Mutating a minibinder against a bacterial phosphatase-like domain

Target, a bacterial beta-lactamase hydrolase-like protein phosphatase-like domain-containing protein: MQINTLSDDYSVSPQIEVSDVPSIMQAGFKSVICNRPDQENPEPRQIEAIKAAVEAAGMEFAENVFDPSSFGPDKIERQAELLAQLPSPVFAYCASGNRCSIVWAFAQAGRIATDTILDATTQAGYQLAHLRPQLEMLALNRAED

Starting minibinder, 83 residues: MSEEERKRAVAVRFRELERKLRRAERKLRRGDPDGEEEYMRVIEELKDFYRENHSLFSEEDKRKLIEAMLVGGFAYFYRKLFQ

Predicted complex (target, then binder):
Amino acid sequence: MQINTLSDDYSVSPQIEVSDVPSIMQAGFKSVICNRPDQENPEPRQIEAIKAAVEAAGMEFAENVFDPSSFGPDKIERQAELLAQLPSPVFAYCASGNRCSIVWAFAQAGRIATDTILDATTQAGYQLAHLRPQLEMLALNRAED
Amino acid sequence: MSEEERKRAVAVRFRELERKLRRAERKLRRGDPDGEEEYMRVIEELKDFYRENHSLFSEEDKRKLIEAMLVGGFAYFYRKLFQ
């Protein structure tokens, strides 16, 4: 199991197994978010199985699933809402961790500096530098609010 | 130029940039060799245009800008990152 930390409160991971869940709890995480649609997984890796294990370990579980065709502002808003409401620290997983990192980066735009976001994602192993224009646009838009 | 005239000019230019983005998105979907570069060039232009003119955007056009930069071609351009 691979844990890629983006902040004190948020770490991302490739797809996990049910057998990984005790290690996630023992690492100190309080909540798990799934960003990966069940259509991409065989049944033992689907949300029903992972959620059951997460809750049995005493952590909270939430889903905010998307793929290229369903990604958009509503998924960013939901991830931001989950990060604000779920017990911290939060462990998010998808296929490679990229989706979890992308949606986090967009949720953070304007709240922390764009360079800080991109440094965190780069240090975690995710090449998201091409998102800079979108991150800067979101930061500008949110500063006006 | 009055503030209302400036707001109208910004709205007109935004619609022109939206059309450029939709052309770039079609190139991405077709797999044209220059589609990725053209898409990124239009995204940079939209960001720069918003930076220079954000106080002149209507709330509706701000919402449209967010949609334009995060839906459609965004998913196709970044599809490999959703793996």

The binder's second and third helices lay across a target helix running from Pro133 to Asn141, with Glu144 just beyond it. The third also reached the target's Phe71, Pro73, Ile76, Ile102 and Phe106. All structures and binding effects here were computed, not measured, and may be mistaken. Each design was compared with the template, the best design up to that point.

1. K62Q/L70H changed binder Lys62, which formed a salt bridge with target Glu144, and Leu70, which lay against target Ile76, Phe106, Gln134 and Leu138. Predicted binding was much weaker. The model could not place the binder reliably. Losing a charge pair and putting a polar ring among hydrophobic residues may both have contributed.

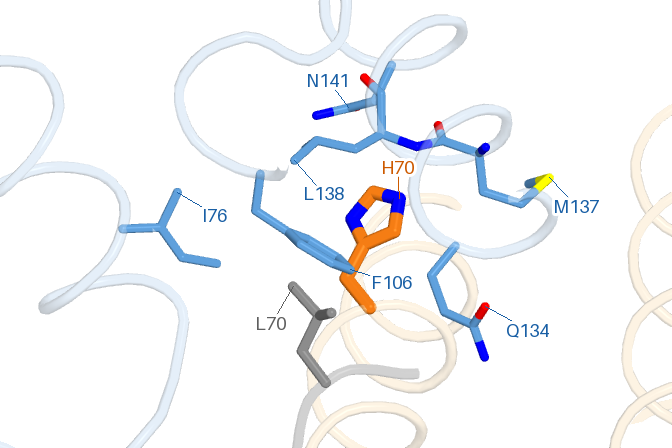
L70H beside target Ile76, Phe106, Gln134 and Leu138, with the old side chain gray, the new one orange and target residues blue. Each close-up shows one of several predicted models, with close polar atoms joined by dashes; the discussion ignores those that don't recur across predictions.

2. Y50H/H54I replaced Tyr50, which covered target Met137, Leu140 and Asn141 and hydrogen-bonded to Asn141 and Glu144, and His54, also bonded to Glu144. The design was far inferior by the score. The binder shifted, His50 kept only Met137 and Leu140, and Ile54 just grazed Asn141. The pair probably gave up too much contact at this polar end of the site.

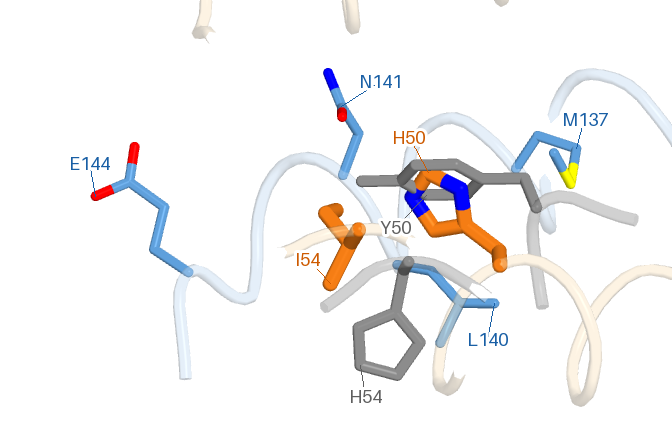
Y50H/H54I with target Met137, Leu140, Asn141 and Glu144.

3. K62R/L70I altered the lysine paired with target Glu144 and the leucine facing target Ile76, Phe106, Gln134 and Leu138. This was predicted to improve binding, and it became the template. Ile70 kept Ile76 and Leu138 and traded its other partners for Phe71, Gly72 and Pro73, suggesting that a branched hydrophobic side chain suited that edge. Arg62 rested on Asn141 without the salt bridge, while binder Arg51 gained one with target Glu136. Neither mutation was tested alone.

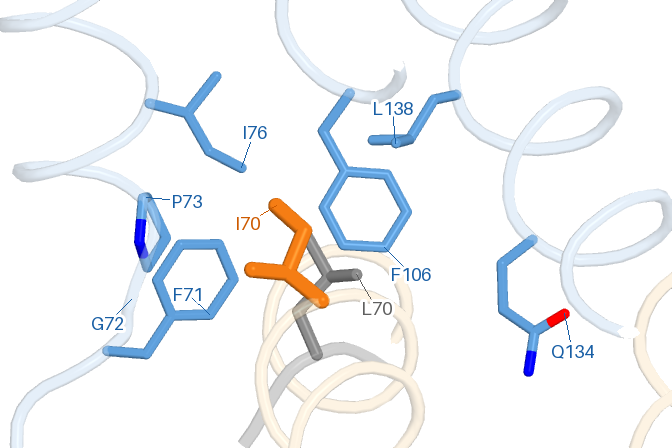
L70I among target Phe71, Gly72, Pro73, Ile76 and Leu138.

4. L65N/M69H exchanged Leu65 and Met69, which both touched target Met137; Met69 also met Gln134. The result was expected to be a much weaker binder. No dependable binding arrangement emerged, plausibly because polar side chains made a poor cover for the hydrophobic methionine.

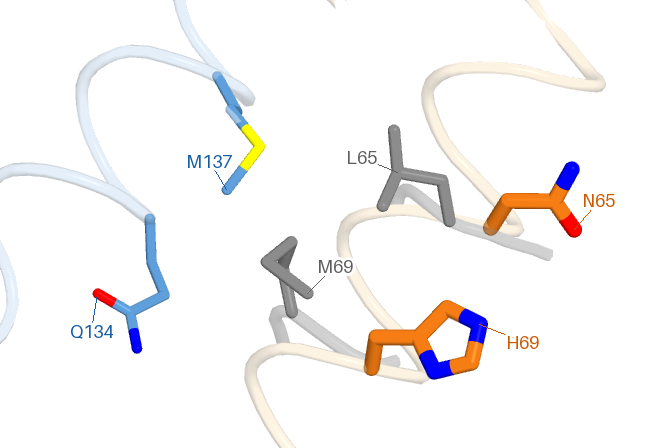
L65N/M69H laid onto the template's pose, near target Gln134 and Met137.

5. Y50F/M69H removed the hydroxyl from Tyr50, then hydrogen-bonded to target Asn141, and replaced the methionine lying on target Gln134 and Met137. Predicted binding was weaker. Phe50 still covered Met137, Leu140 and Asn141, but His69 made no lasting contact and the binder moved. Position 69 seemed the likelier cause, since a short, rigid ring cannot reach as methionine does.

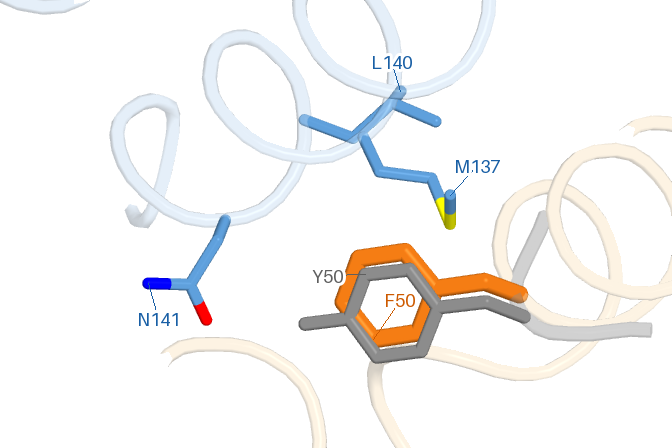
Y50F against target Met137, Leu140 and Asn141.

6. I66T/Y78R changed Ile66, which contacted target Leu138 and Asn141, and Tyr78, which contacted target Pro68 and Arg99. The pair was predicted to impair binding severely. Thr66 only brushed the target helix, and Arg78 kept Pro68 but lost Arg99. Reduced hydrophobic bulk and repulsion between the arginines were both possible explanations.

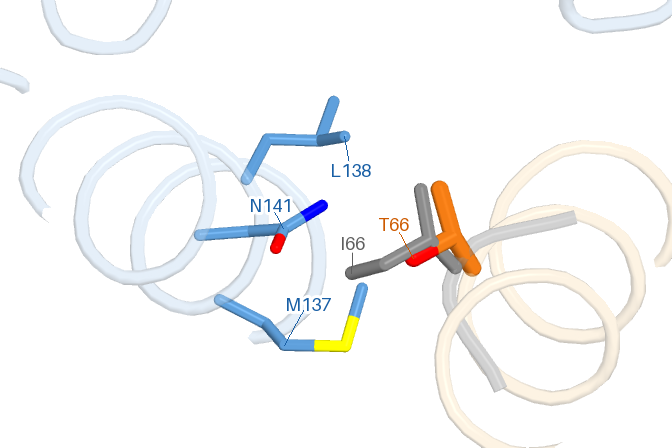
I66T near target Met137, Leu138 and Asn141.

7. F74I/F77Y mutated Phe74, nestled among target Phe66, Asp67, Pro68, Phe71, Arg99 and Ile102, and Phe77, which touched target Leu131. By the score, this design was far inferior. Ile74 kept Phe71 and Ile102 and reached Phe106 and Leu131, but left Phe66 through Pro68 and Arg99. Tyr77 met His130 and Leu131. Isoleucine may have been too small for the pocket, and the new hydroxyl may have suited its hydrophobic neighbors poorly.

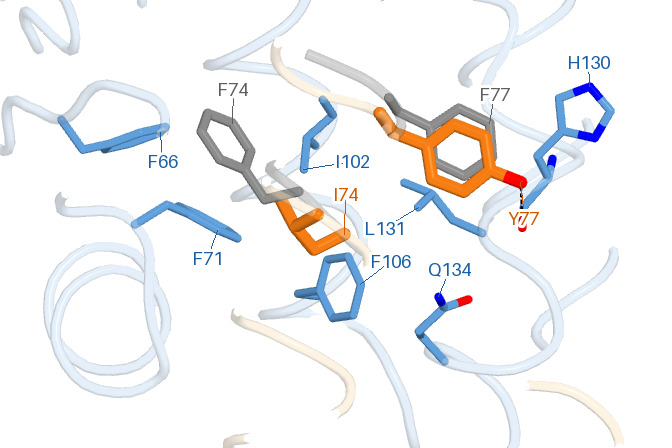
F74I/F77Y with target Phe66, Phe71, Ile102, Phe106, His130 and Leu131.

8. Y50F/E67H took away the Tyr50 hydroxyl bonded to target Asn141 and replaced Glu67, which lay against target Pro73. Predicted binding was stronger, and both mutations passed into the template. Phe50 retained Met137, Leu140 and Asn141, His67 stayed on Pro73, and binder Arg62 now hydrogen-bonded to Asn141. The hydroxyl therefore seemed dispensable, and a ring may have suited proline better than a carboxylate, though the credit could not be divided.

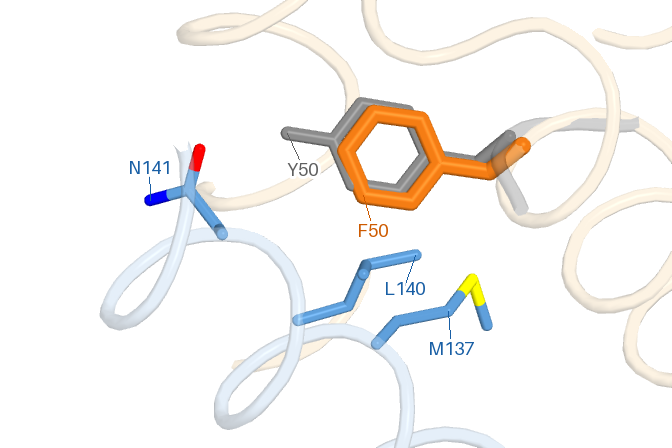
Y50F beside target Met137, Leu140 and Asn141.

9. E44Y/M69H changed Glu44, which only skimmed target Pro133, and Met69, the partner of target Gln134 and Met137. This design was expected to be a weaker binder. Tyr44 settled on Pro133, but His69 scarcely reached its partners, and binder Ile70 lost target Gly72 and Pro73. The added contact apparently did not make up for the methionine.

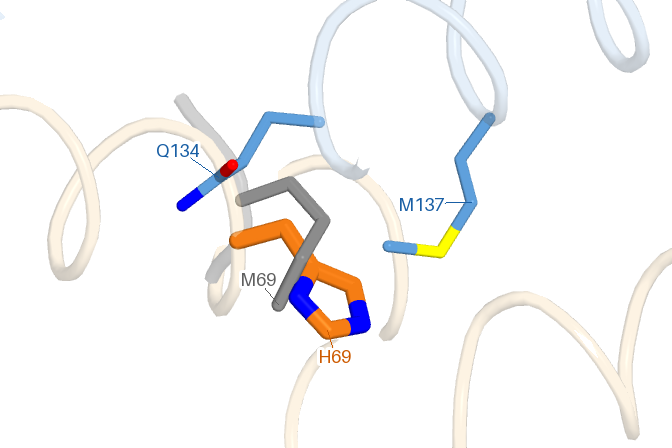
M69H facing target Gln134 and Met137.

10. K47R/V71I replaced Lys47, which lay along target Pro133 and Met137 and formed a salt bridge with Glu136, and Val71, in faint contact with target Phe71 and Gly72. Predicted binding was essentially unchanged, and the template stayed. Arg47 preserved the salt bridge and Ile71 remained peripheral, so the chemistry probably changed little.

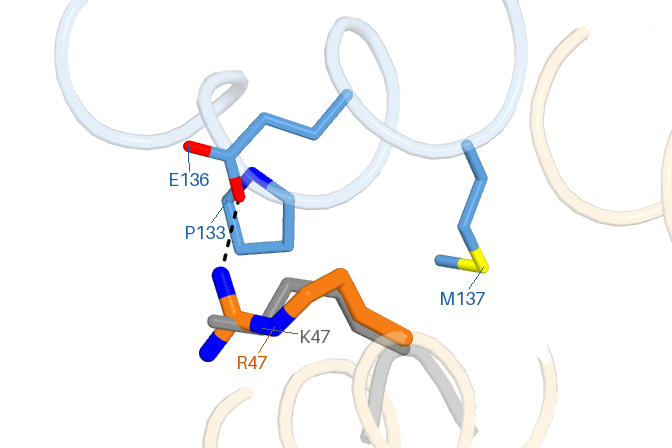
K47R with target Pro133, Glu136 and Met137.

11. I43L/M69H swapped Ile43, resting on target Pro133, and Met69, resting on target Gln134 and Met137. Predicted binding became much weaker. Leu43 still touched Pro133, but His69 had no stable partner. The binder shifted, and its Tyr39 lost a hydrogen bond to target Gln134. Histidine again looked a poor substitute, although leucine may have added to the loss.

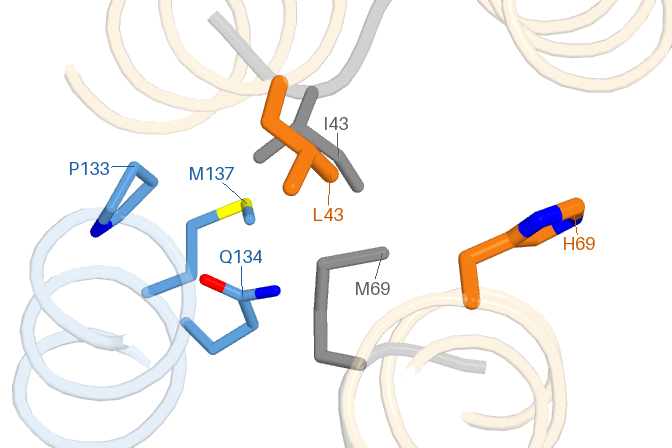
I43L/M69H near target Pro133, Gln134 and Met137.

12. I43L/L46F altered Ile43, on target Pro133, and Leu46, at the fringe of target Met137. The design was inferior by the score. Both new side chains made only glancing contact, and the bond from binder Tyr39 to target Gln134 disappeared. The changed shapes may have disturbed the seating of the second helix.

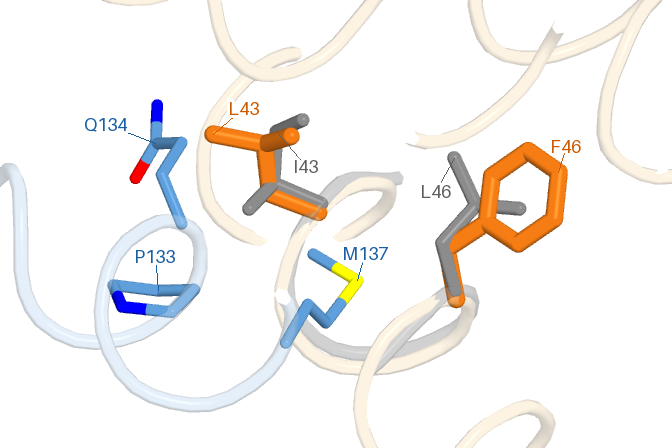
I43L/L46F beside target Pro133, Gln134 and Met137.

13. F74W/F82Y enlarged Phe74, in the pocket by target Phe66, Pro68, Phe71 and Ile102, and Phe82, which had no persistent target contact. These mutations were predicted to impair binding. Trp74 kept the pocket contacts and hydrogen-bonded to the Pro68 backbone, while Tyr82 bonded to target Glu40. Elsewhere, binder Tyr39, His54 and Ile66 lost target Gln134, Leu140 and Leu138, respectively. The extra bulk perhaps loosened the rest of the interface.

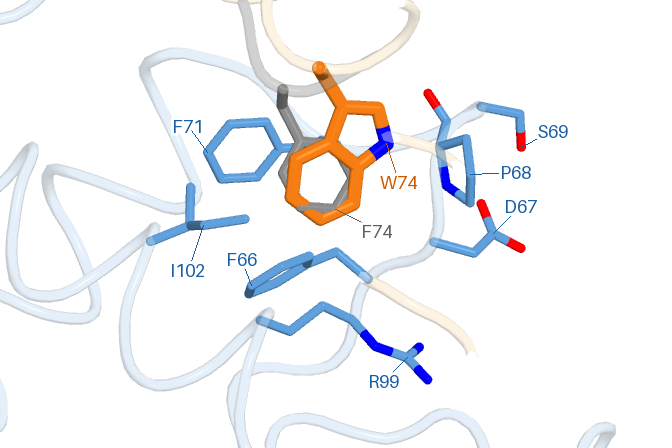
F74W among target Phe66, Asp67, Pro68, Phe71, Arg99 and Ile102.

14. K47R/F74Y changed the lysine paired with target Glu136 and the phenylalanine between target Pro68, Phe71 and Ile102. The score was about level with that of the template, which was kept. Both new residues retained their predecessors' contacts, suggesting that the positive charge and the six-membered ring were what mattered.

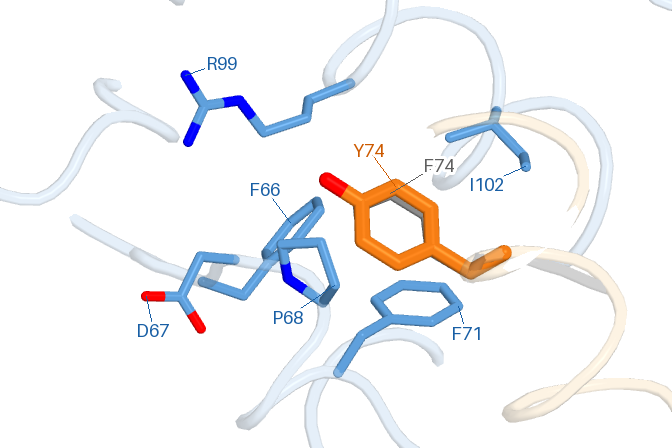
F74Y with target Phe66, Asp67, Pro68, Phe71, Arg99 and Ile102.

15. G73K/L81V replaced Gly73, just within reach of target Leu131 and Gln134, and Leu81, which touched target Asn98. A much weaker binder was expected. Val81 kept Asn98, while Lys73 contacted His130, Leu131 and Gln134 and hydrogen-bonded to the His130 backbone. However, binder Tyr39 and Leu65 lost target Gln134 and Met137, respectively. The lysine may have crowded a spot where glycine let the helices approach closely.

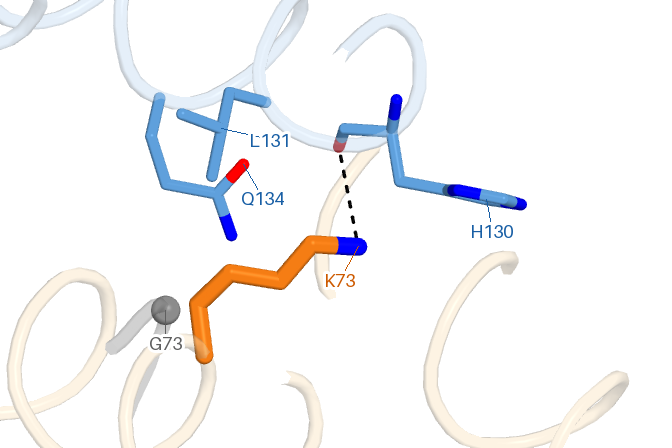
G73K against target His130, Leu131 and Gln134.

16. I70F/F77Y mutated Ile70, which contacted target Phe71 through Pro73, Ile76 and Leu138, and Phe77, by then against target Asn98, Ile102, Leu128 and Leu131. Predicted binding was much weaker. Phe70 traded Gly72 and Pro73 for Phe106 and Gln134, Tyr77 held no consistent contact, and binder His67 left target Pro73. An oversized ring at 70, an unwelcome hydroxyl at 77, or both could have been responsible.

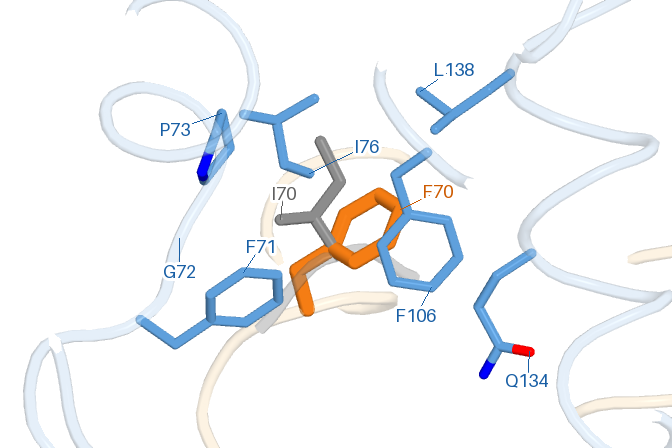
I70F among target Phe71, Gly72, Pro73, Ile76, Phe106, Gln134 and Leu138.

The best overall was design 8, which carried Y50F/K62R/E67H/L70I. It was superior to the start by the score, and its interface was modelled with confidence.

Final sequence: MSEEERKRAVAVRFRELERKLRRAERKLRRGDPDGEEEYMRVIEELKDFFRENHSLFSEEDRRKLIHAMIVGGFAYFYRKLFQ

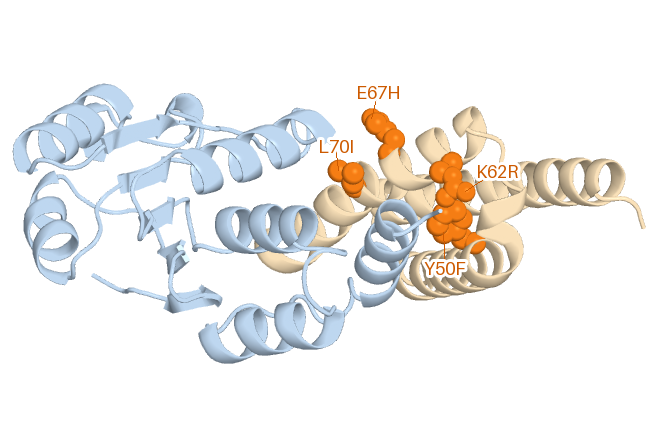
The final complex, with the target pale blue, the binder pale orange and the side chains that differ from the start as orange spheres.

The predictions favored a hydrophobic center with polar edges, although mutations always came in pairs, so each position's preference remains an inference. Binder Phe50, Leu65, Ile66 and Met69 covered the target helix around Met137 and Leu138, and Ile43 sat on Pro133. Position 70 did best with a branched aliphatic side chain beside target Ile76. The pocket around target Phe71 and Ile102 took phenylalanine or tyrosine at 74, with binder Phe77 alongside on target Leu128 and Leu131.

At the edges, the favored designs had lysine or arginine at 47 for target Glu136, and His54 and Arg62 for target Glu144, with Arg62 also bonding to Asn141. Binder His67 lay on target Pro73, and binder Tyr39 bonded to target Gln134. The predictions argued against polar replacements at 65, 66, 69 and 70, phenylalanine at 70, a long side chain at 73, isoleucine or tryptophan at 74, and tyrosine at 77. New hydrogen bonds brought no predicted gain when established contacts were lost with them.